Scientist: The target is a tetratricopeptide TPR_1 repeat-containing protein from Bacteroidota, possibly a single domain of it: MNRLEKLHEFLNAEPNDPFLKYALATEYLRINNHQEALKFYLDLVKNHEDYVGTYYHLGKLYEALGEKEKALATYEKGIDVARKIKDQHALSELLGVYNNLQDELYD

The starting antibody Fv, numbered sequentially along each chain, is: VH: EVQLVQSGAEVKKPGASVKVSCKASGYTSILGLSHWVRQAPGQGLEWIGGIRRWTGKTVYRRKFQGRVTMTADTSTSTVYMELSSLRSEDTAVYYCARSYGDTKMGVWGQGTLVTVSS VL: DVQVTQSPSSLSASVGDRVTITCRSSQSIETVDGNNELSWYLHKPGKAPQLLIYEASTRASGVPDRFSGSGSGTDFTLTISSLQPEDFATYYCMQYRGRYDTFGQGTKVEIK

Co-folded model of the target and the binder:
Amino acid sequence: MNRLEKLHEFLNAEPNDPFLKYALATEYLRINNHQEALKFYLDLVKNHEDYVGTYYHLGKLYEALGEKEKALATYEKGIDVARKIKDQHALSELLGVYNNLQDELYD
Amino acid sequence: EVQLVQSGAEVKKPGASVKVSCKASGYTSILGLSHWVRQAPGQGLEWIGGIRRWTGKTVYRRKFQGRVTMTADTSTSTVYMELSSLRSEDTAVYYCARSYGDTKMGVWGQGTLVTVSS
Amino acid sequence: DVQVTQSPSSLSASVGDRVTITCRSSQSIETVDGNNELSWYLHKPGKAPQLLIYEASTRASGVPDRFSGSGSGTDFTLTISSLQPEDFATYYCMQYRGRYDTFGQGTKVEIK
């Protein structure tokens, strides 16, 4: 049984578990299934807003798909979440990608 | 909840400049976009440009490029728009607005009337 | 640059009428995740504009459910299912997919 099949079985048993949704999104991203990755990351934003791991990866996925304004908004949301939960590692990483993307968009 | 309060009405002569302020009160984030929109008498809404408050980076509608400057002061939660080389056609009510999350212009200031007359 | 055009420019209606306003963009404003980056605003003289609808169909907080937005790609509609006295105003669509935000020219809804 491959990793996706195992993760879907676990999610069927625990359908509201944000870690399982995150793991599925990340696995779909690793195999370049951007549509399925996007689906699970968006579910995380909607239903598990405080799961801070989402925002870096969703932002990077939006960048790869050419949705740079959506990536900025995603990073902004992630920065707000990281501040609220006092996650300094997430905050530092999100600020870095946010500033880099801003520099890219503005010549 | 965020409220935007703008500076008061201005009367200017052609060739002058005007600087309008927009202060956010209540809970506020330094991230995101602030916009300036105007409405001249008898006309529709016209987007002037926007500023990302954290970085100060701006986008101006081509029509205003060279005449408009937007700035942000995150320490006072205030954004500014300065419009130079004023003409009578610049007579309008000027609004600031904020993007918040996935809404583009969910919060608006009360408007600032700028009158340009000889 | 992405432009939007509204139709009609004005209309007359009575309280209780169903009102439909259309907005057409010069190119698709749909994102890769299926969102359409179009908003609708209500504006009355002497007041700030008010956001009604964003992402083409999502009602803003506090906006009555008689207001609805629909459409995708290039063609969008604002519907007021039963016009109320407070709904006589000018309505604007705005696209925010492009680098520059652009408003439609407006639709004035007047009492008959």
């Amino acid at each position: 049984m491959n990793r996706l099949e195992k993760l879907h079985e676990f999610l069927n048993a625990e359908p509201n578990d944000p870690f399982l949704k995150y793991a599925l999104a990340t696995e779909y991203l690793r195999i370049n299934n951007h549509q399925e990755a996007l689906k699970f990351y968006l579910d995380l934003v909607k239903n598990h807003e405080d799961y801070v791991g989402t925002y870096y990866h969703l932002g990077k996925l939006y960048e790869a798909l050419g949705e740079k304004e959506k990536a900025l908004a995603t990073y902004e949301k992630g920065i707000d979440v990281a501040r609220k939960i006092k996650d300094q590692h997430a905050l530092s990483e999100l600020l870095g990608v946010y500033n880099n993307l801003q520099d890219e968009l503005y010549d | 909840e965020v409220q935007l309060v703008q500076s008061g009405a201005e009367v200017k002569k052609p060739g002058a400049s005007v600087k309008v302020s927009c202060k956010a009160s209540g809970y506020t984030s330094i991230l995101g976009l602030s916009h300036w929109v105007r409405q001249a008498p008898g006309q529709g809404l016209e987007w002037i440009g926007g500023i990302r408050r954290w970085t100060g980076k701006t986008v101006y509608r081509r029509k205003f490029q060279g005449r408009v400057t937007m700035t942000a002061d995150t320490s006072t939660s205030t954004v500014y728009m300065e419009l130079s080389s004023l003409r009578s056609e610049d007579t309008a009510v000027y609004y600031c607005a904020r993007s918040y999350g996935d809404t583009k212009m969910g919060v608006w200031g009360q408007g600032t009337l700028v009158t340009v007359s000889s | 640059d992405v432009q939007v055009t509204q139709s009609p420019s004005s209309l007359s209606a009575s309280v209780g009428d169903r009102v439909t306003i259309t907005c057409r963009s010069s190119q698709s404003i749909e994102t890769v995740d299926g969102n359409n980056e179009l908003s609708w605003y209500l504006h009355k003289p002497g007041k700030a504009p008010q956001l009604l609808i964003y992402e083409a169909s999502t009602r803003a907080s506090g906006v009555p459910d008689r207001f609805s937005g629909s459409g995708s790609g290039t063609d969008f509609t604002l519907t007021i299912s039963s016009l109320q006295p407070e709904d006589f105003a000018t309505y604007y669509c705005m696209q925010y997919r492009g680098r520059y935000d652009t408003f439609g020219q407006g639709t004035k809804v007047e009492i008959k």

Colleague: The structures and binding outcomes are all predictions, with no experimental measurements behind them.

Scientist: What happens with asparagine in place of heavy Trp54 and proline in place of heavy Lys104?

Colleague: Trp54, in CDR-H2, rests against target Leu95 and Tyr98; Lys104, in CDR-H3, has no lasting contact. Predicted binding is about unchanged, so the starting design remains the parent sequence. Asn54 hydrogen-bonds to target Asn99 and Gln102, perhaps offsetting the lost aromatic packing.

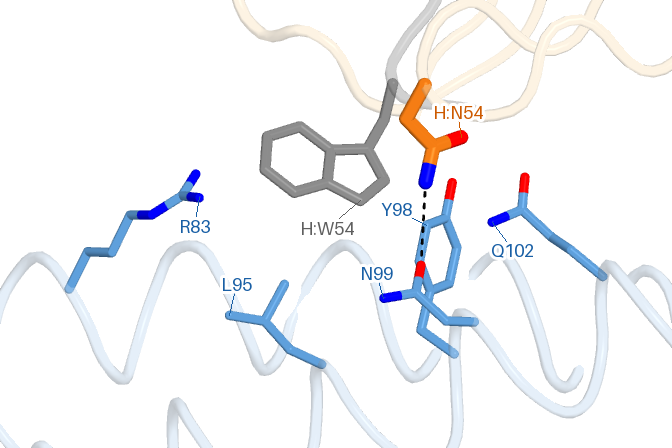
Asparagine (orange) in place of heavy Trp54 (gray), with target Leu95, Tyr98, Asn99 and Gln102 (blue). Dashes in these pictures mark polar contacts in a single prediction; the text goes by what most predictions agree on, which may be fewer bonds.

Scientist: And tyrosine in place of heavy Ser29, with isoleucine in place of light Val32?

Colleague: Ser29, in CDR-H1, grazes target Asp80. Val32, in CDR-L1, touches target Leu65 and Glu67, with a backbone hydrogen bond to the latter. This variant is predicted to bind more weakly. Ile32 keeps those contacts and Tyr29 hydrogen-bonds to Asp80, so the contacts don't explain the decline.

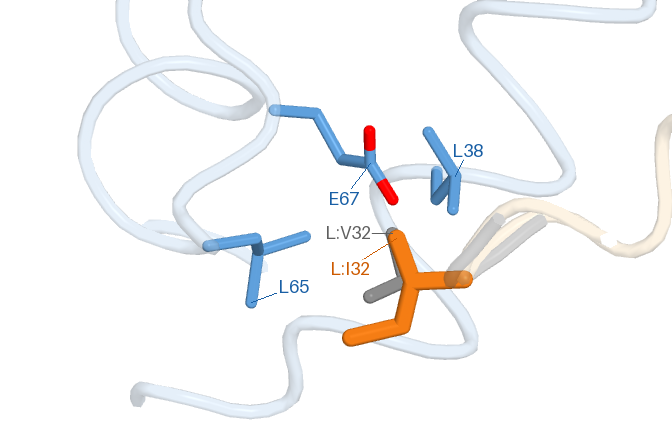
Isoleucine in place of light Val32, with target Leu38, Leu65 and Glu67.

Scientist: What about isoleucine in place of heavy Ser34, again with asparagine in place of heavy Trp54?

Colleague: Ser34, in CDR-H1, has no stable contact, while Trp54 lies against target Leu95 and Tyr98. The pair is predicted to boost binding greatly and gives the new parent sequence. Asn54 bonds to target Asn99 and Gln102 and also touches target Tyr98, which gains a hydrogen bond from the heavy Gly32 backbone. Ile34 may help seat the loops, though neither substitution appears alone.

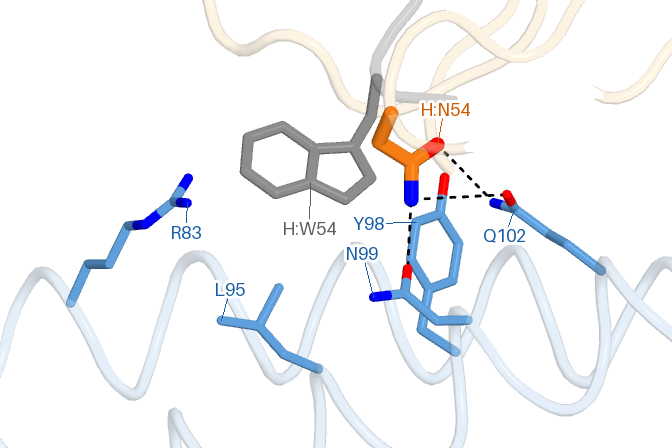
Asparagine in place of heavy Trp54, with target Tyr98, Asn99 and Gln102.

Scientist: How about aspartate in place of heavy Tyr100 and isoleucine in place of light Asn35?

Colleague: Tyr100, in CDR-H3, packs and hydrogen-bonds with target Glu76 and Asp80; Asn35 only brushes target Lys70. The variant is expected to be a much weaker binder. Ile35 stays marginal, Asp100 holds no contact, and several other heavy-chain hydrogen bonds disappear. The acidic patch plausibly repels another carboxylate.

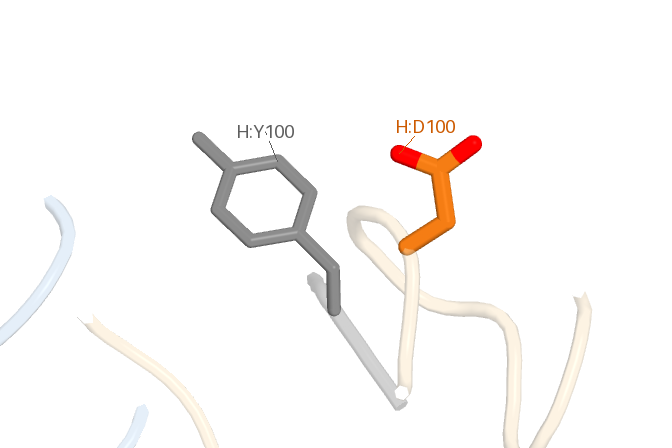
Aspartate in place of heavy Tyr100, with the parent laid onto the variant's pose.

Scientist: And methionine in place of heavy Leu31, plus histidine in place of heavy Lys57?

Colleague: Leu31 nestles among target Glu76, Ile79 and Tyr98; Lys57 lies along target Asp103, Tyr106 and Asp107. These substitutions are expected to reduce affinity. Met31 trades Tyr98 for target Asp80, while His57 bonds to target Gln102 but leaves Asp103 and Asp107. Either altered packing or lost positive charge could be responsible.

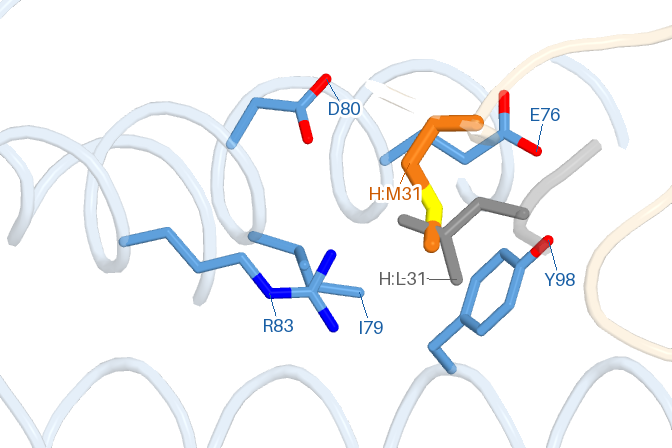
Methionine in place of heavy Leu31, with target Glu76, Ile79, Asp80 and Tyr98.

Scientist: What does phenylalanine in place of heavy Asp102 do alongside histidine in place of light Val32?

Colleague: Asp102 forms a salt bridge with target Lys77, and Val32 holds target Glu67. The combination is predicted to impair binding severely. No reliable bound structure emerges, so a broken charge pair and crowding by the rings are only possibilities.

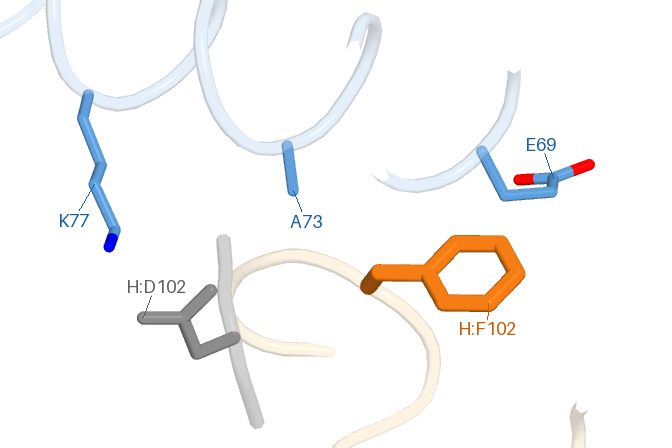
Phenylalanine in place of heavy Asp102, laid onto the parent's pose, with target Glu69, Ala73 and Lys77.

Scientist: And threonine in place of heavy Lys57, with serine in place of heavy Gly101?

Colleague: Lys57 touches target Asp103, Tyr106 and Asp107, and the Gly101 backbone bonds to target Glu76. This variant is predicted to bind far more weakly, and its placement is uncertain. Glycine may permit a loop shape that serine resists, and threonine lacks lysine's reach and charge.

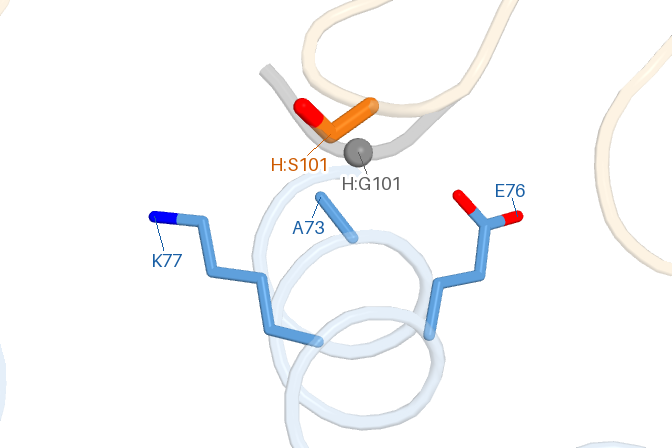
Serine in place of heavy Gly101, laid onto the parent's pose, with target Ala73, Glu76 and Lys77.

Scientist: What about threonine in place of heavy Asn54 and alanine in place of light Asp33?

Colleague: Asn54 bonds to target Asn99 and Gln102. Asp33, in CDR-L1, hydrogen-bonds to target Tyr62 and pairs with target Lys70. Together they are predicted to diminish binding sharply when replaced this way. Thr54 hardly reaches the target, and Ala33 merely rests against target Leu38 and Tyr62. Lys70 finds other acidic partners, apparently too little to offset the lost hydrogen bonds.

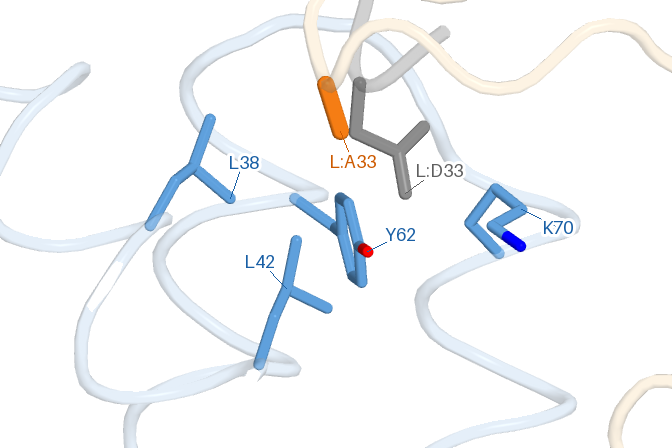
Alanine in place of light Asp33, with target Leu38, Tyr62 and Lys70.

Scientist: How about arginine in place of heavy Gly32 and histidine in place of heavy Tyr100?

Colleague: The Gly32 backbone bonds to target Glu76 and Tyr98, while Tyr100 engages target Glu76 and Asp80. The result is expected to be a far weaker binder, with no trustworthy arrangement on the target. Arginine may not fit where the backbone approaches so closely, though histidine could contribute.

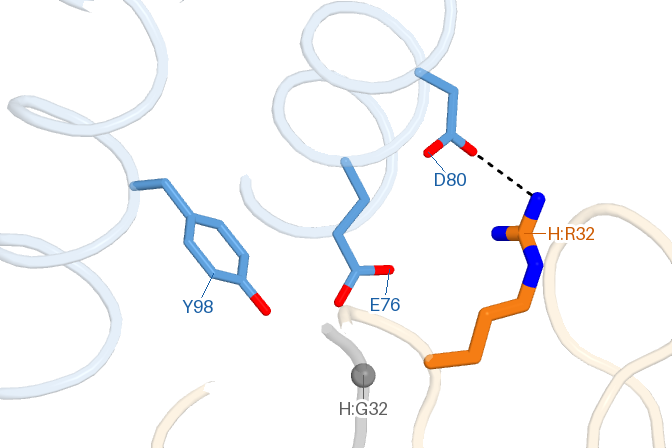
Arginine in place of heavy Gly32, with target Glu76, Asp80 and Tyr98.

Scientist: And serine in place of heavy Thr55, with tryptophan in place of heavy Tyr100?

Colleague: Thr55 touches target Asn99 and bonds to target Gln102; Tyr100 covers target Glu76 and Asp80. Expected affinity stays about level, and the parent sequence stands. Ser55 keeps the Gln102 bond. Trp100 loses tyrosine's hydrogen bonds but spreads over target Glu76, Lys77 and Asp80, suggesting that broad aromatic packing can compensate.

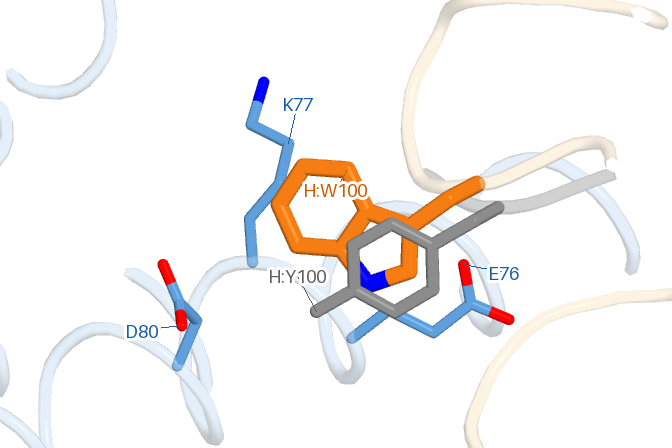
Tryptophan in place of heavy Tyr100, with target Glu76, Lys77 and Asp80.

Scientist: What follows from tyrosine in place of heavy Gly32 and leucine in place of heavy Lys57?

Colleague: Gly32 bonds to target Glu76 and Tyr98, and Lys57 meets target Asp103, Tyr106 and Asp107. The pair is expected to reduce affinity greatly. The complex cannot be modelled with confidence, but bulk at heavy position 32 and lost charge beside the aspartates are both plausible causes.

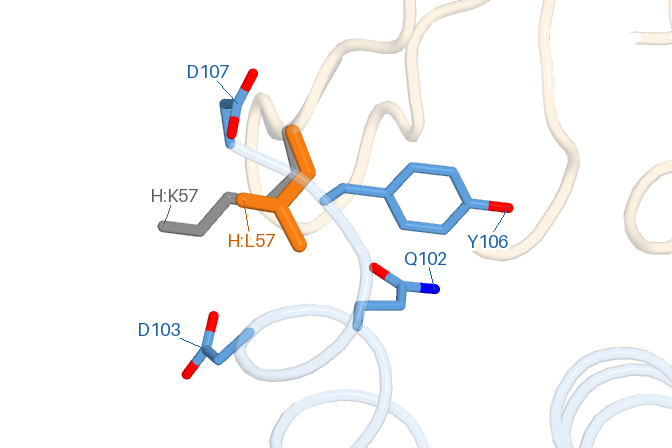
Leucine in place of heavy Lys57, laid onto the parent's pose, with target Asp103, Tyr106 and Asp107.

Scientist: And leucine in place of light Ile29, plus proline in place of light Tyr100?

Colleague: These sit in CDR-L1 and CDR-L3, and neither consistently touches the target. The variant is predicted to bind more tightly and becomes the parent sequence. The new residues also make no lasting contact, but light Arg99 gains a salt bridge to target Glu69 and a hydrogen bond to target Tyr106, which heavy Leu33 now touches. The effect is probably indirect, through loop shape.

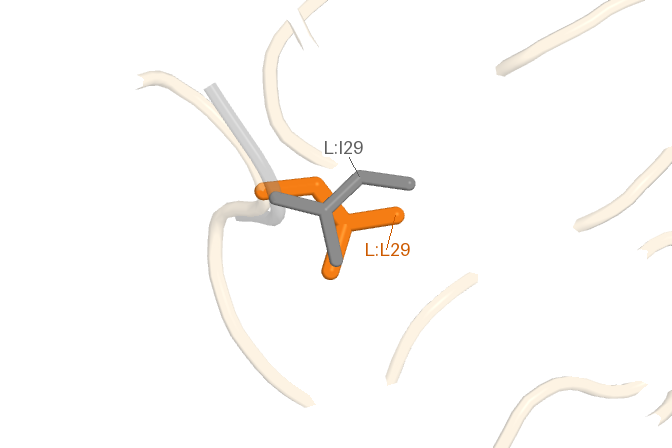
Leucine in place of light Ile29, with no target residue near enough to draw.

Scientist: What about serine in place of heavy Leu31 and methionine in place of light Asp33?

Colleague: Leu31 fits against target Glu76, Ile79 and Tyr98; Asp33 holds target Tyr62 and Lys70. These substitutions are predicted to impair binding greatly, leaving no dependable model of the complex. Serine presumably gives up hydrophobic packing, and methionine cannot form the salt bridge.

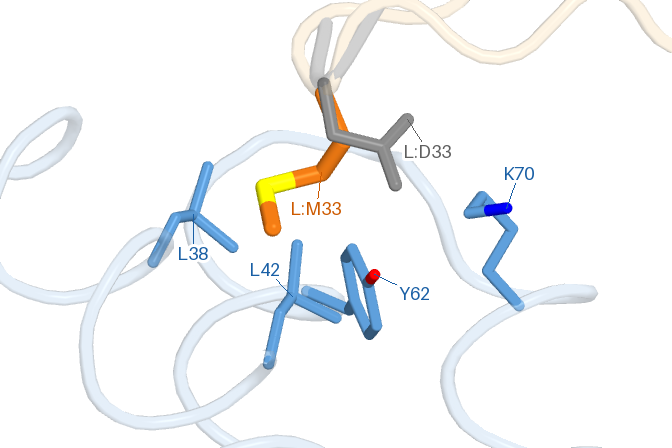
Methionine in place of light Asp33, laid onto the parent's pose, with target Tyr62 and Lys70.

Scientist: And histidine in place of heavy Thr58, with proline in place of heavy Lys104?

Colleague: Thr58, in CDR-H2, bonds backbone to backbone with target Asp107; Lys104 has no regular target partner. The pair is predicted to improve binding, and both enter the parent sequence. His58 keeps that bond, adds another to the Asp107 backbone and packs against that residue. This may explain the gain, although Pro104, still out of contact, could stiffen CDR-H3.

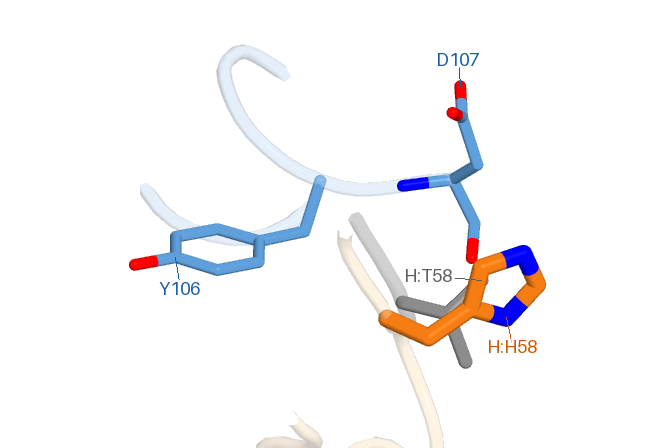
Histidine in place of heavy Thr58, with target Tyr106 and Asp107.

Scientist: How about leucine in place of heavy Val59 and glutamine in place of light Asp33?

Colleague: Val59 leans on target Tyr106, and Asp33 contacts target Leu38, Tyr62 and Lys70. The variant is predicted to bind about equally, so the parent sequence stays. Leu59 retains Tyr106 and Gln33 retains the Tyr62 hydrogen bond. Light Glu55 takes over the Lys70 salt bridge, which may cover for the missing charge.

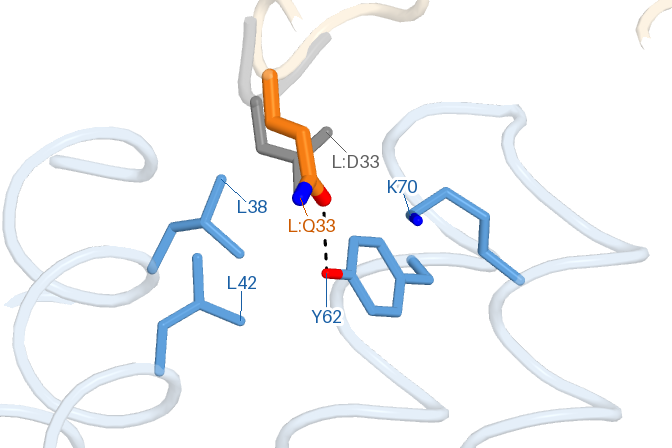
Glutamine in place of light Asp33, with target Leu38, Tyr62 and Lys70.

Scientist: And tyrosine in place of heavy Arg52, with threonine in place of heavy His58?

Colleague: Arg52, in CDR-H2, forms salt bridges with target Glu69 and Glu76 and hydrogen bonds with target Tyr98 and Tyr106. His58 holds target Asp107. Predicted affinity is much the same, and neither substitution is kept. Thr58 preserves the backbone bond. Tyr52 lies against target Leu72, Tyr98, Gln102 and Tyr106, so packing seems able to replace the charge pairs.

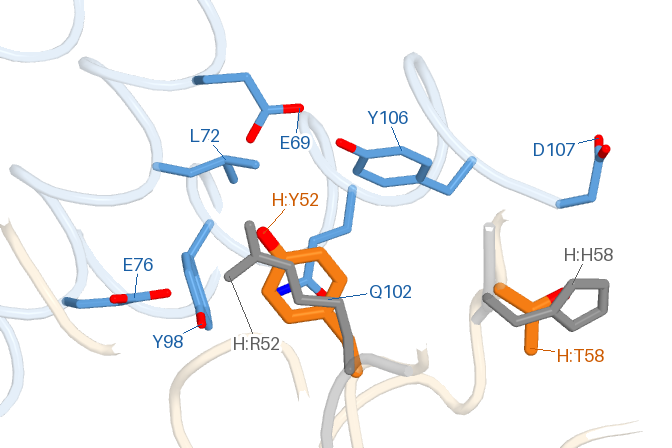
Tyrosine in place of heavy Arg52 and threonine in place of heavy His58, with target Glu69, Glu76, Tyr98, Tyr106 and Asp107.

Scientist: What about serine in place of heavy Gly32 and proline in place of heavy His58?

Colleague: Both make backbone hydrogen bonds, Gly32 to target Glu76 and Tyr98, and His58 to target Asp107. The variant is expected to be a much weaker binder. Ser32 only skims Glu76, Pro58 loses contact, and heavy Arg52 loses its Glu76 salt bridge. Even a small side chain may displace CDR-H1, and proline has no backbone amide hydrogen to donate.

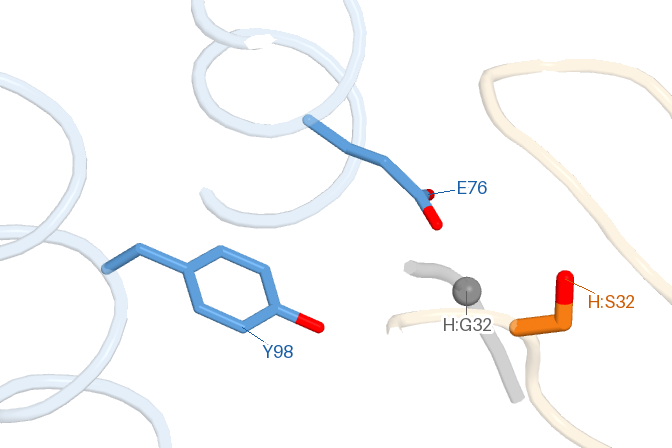
Serine in place of heavy Gly32, with target Glu76 and Tyr98.

Scientist: Which variant ranks highest overall?

Colleague: The one carrying heavy Ile34, Asn54, His58 and Pro104 with light Leu29 and Pro100. It has a confidently modelled interface and is predicted to bind far more tightly than the starting design. Its sequence is: VH: EVQLVQSGAEVKKPGASVKVSCKASGYTSILGLIHWVRQAPGQGLEWIGGIRRNTGKHVYRRKFQGRVTMTADTSTSTVYMELSSLRSEDTAVYYCARSYGDTPMGVWGQGTLVTVSS VL: DVQVTQSPSSLSASVGDRVTITCRSSQSLETVDGNNELSWYLHKPGKAPQLLIYEASTRASGVPDRFSGSGSGTDFTLTISSLQPEDFATYYCMQYRGRPDTFGQGTKVEIK

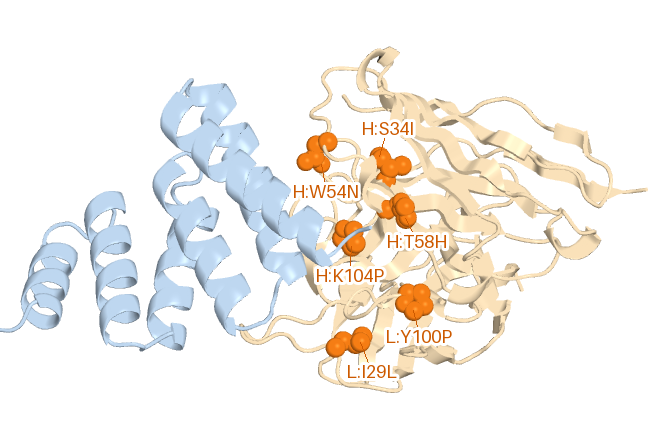
The whole final complex, with the target pale blue, the binder pale orange and side chains that differ from the start as orange spheres.

Scientist: So what does this target want from a binder?

Colleague: The predictions favor a close heavy-chain fit around target Glu76 and Tyr98, with glycines at heavy 32 and 101 making backbone bonds, leucine at heavy 31 and a large aromatic at heavy 100. Along target Asn99 to Asp107, they favor asparagine at heavy 54, a small hydroxyl side chain at heavy 55, lysine at heavy 57 and an available backbone at heavy 58, where histidine adds contact. Heavy 52 appears to accept arginine or tyrosine.

Elsewhere, heavy Asp102 complements target Lys77, light Arg97 and Arg99 pair with target Glu67 and Glu69, and light Val32 sits against Glu67. Light 33 does best with a hydrogen-bond partner for target Tyr62. Loop residues outside the interface also deserve attention, since every predicted gain includes one.

The predictions disfavor side chains on those two glycines, an acid at heavy 100, proline at heavy 58, nonpolar residues at light 33 and losing heavy Lys57. Because the substitutions come in pairs, each of these preferences is an inference.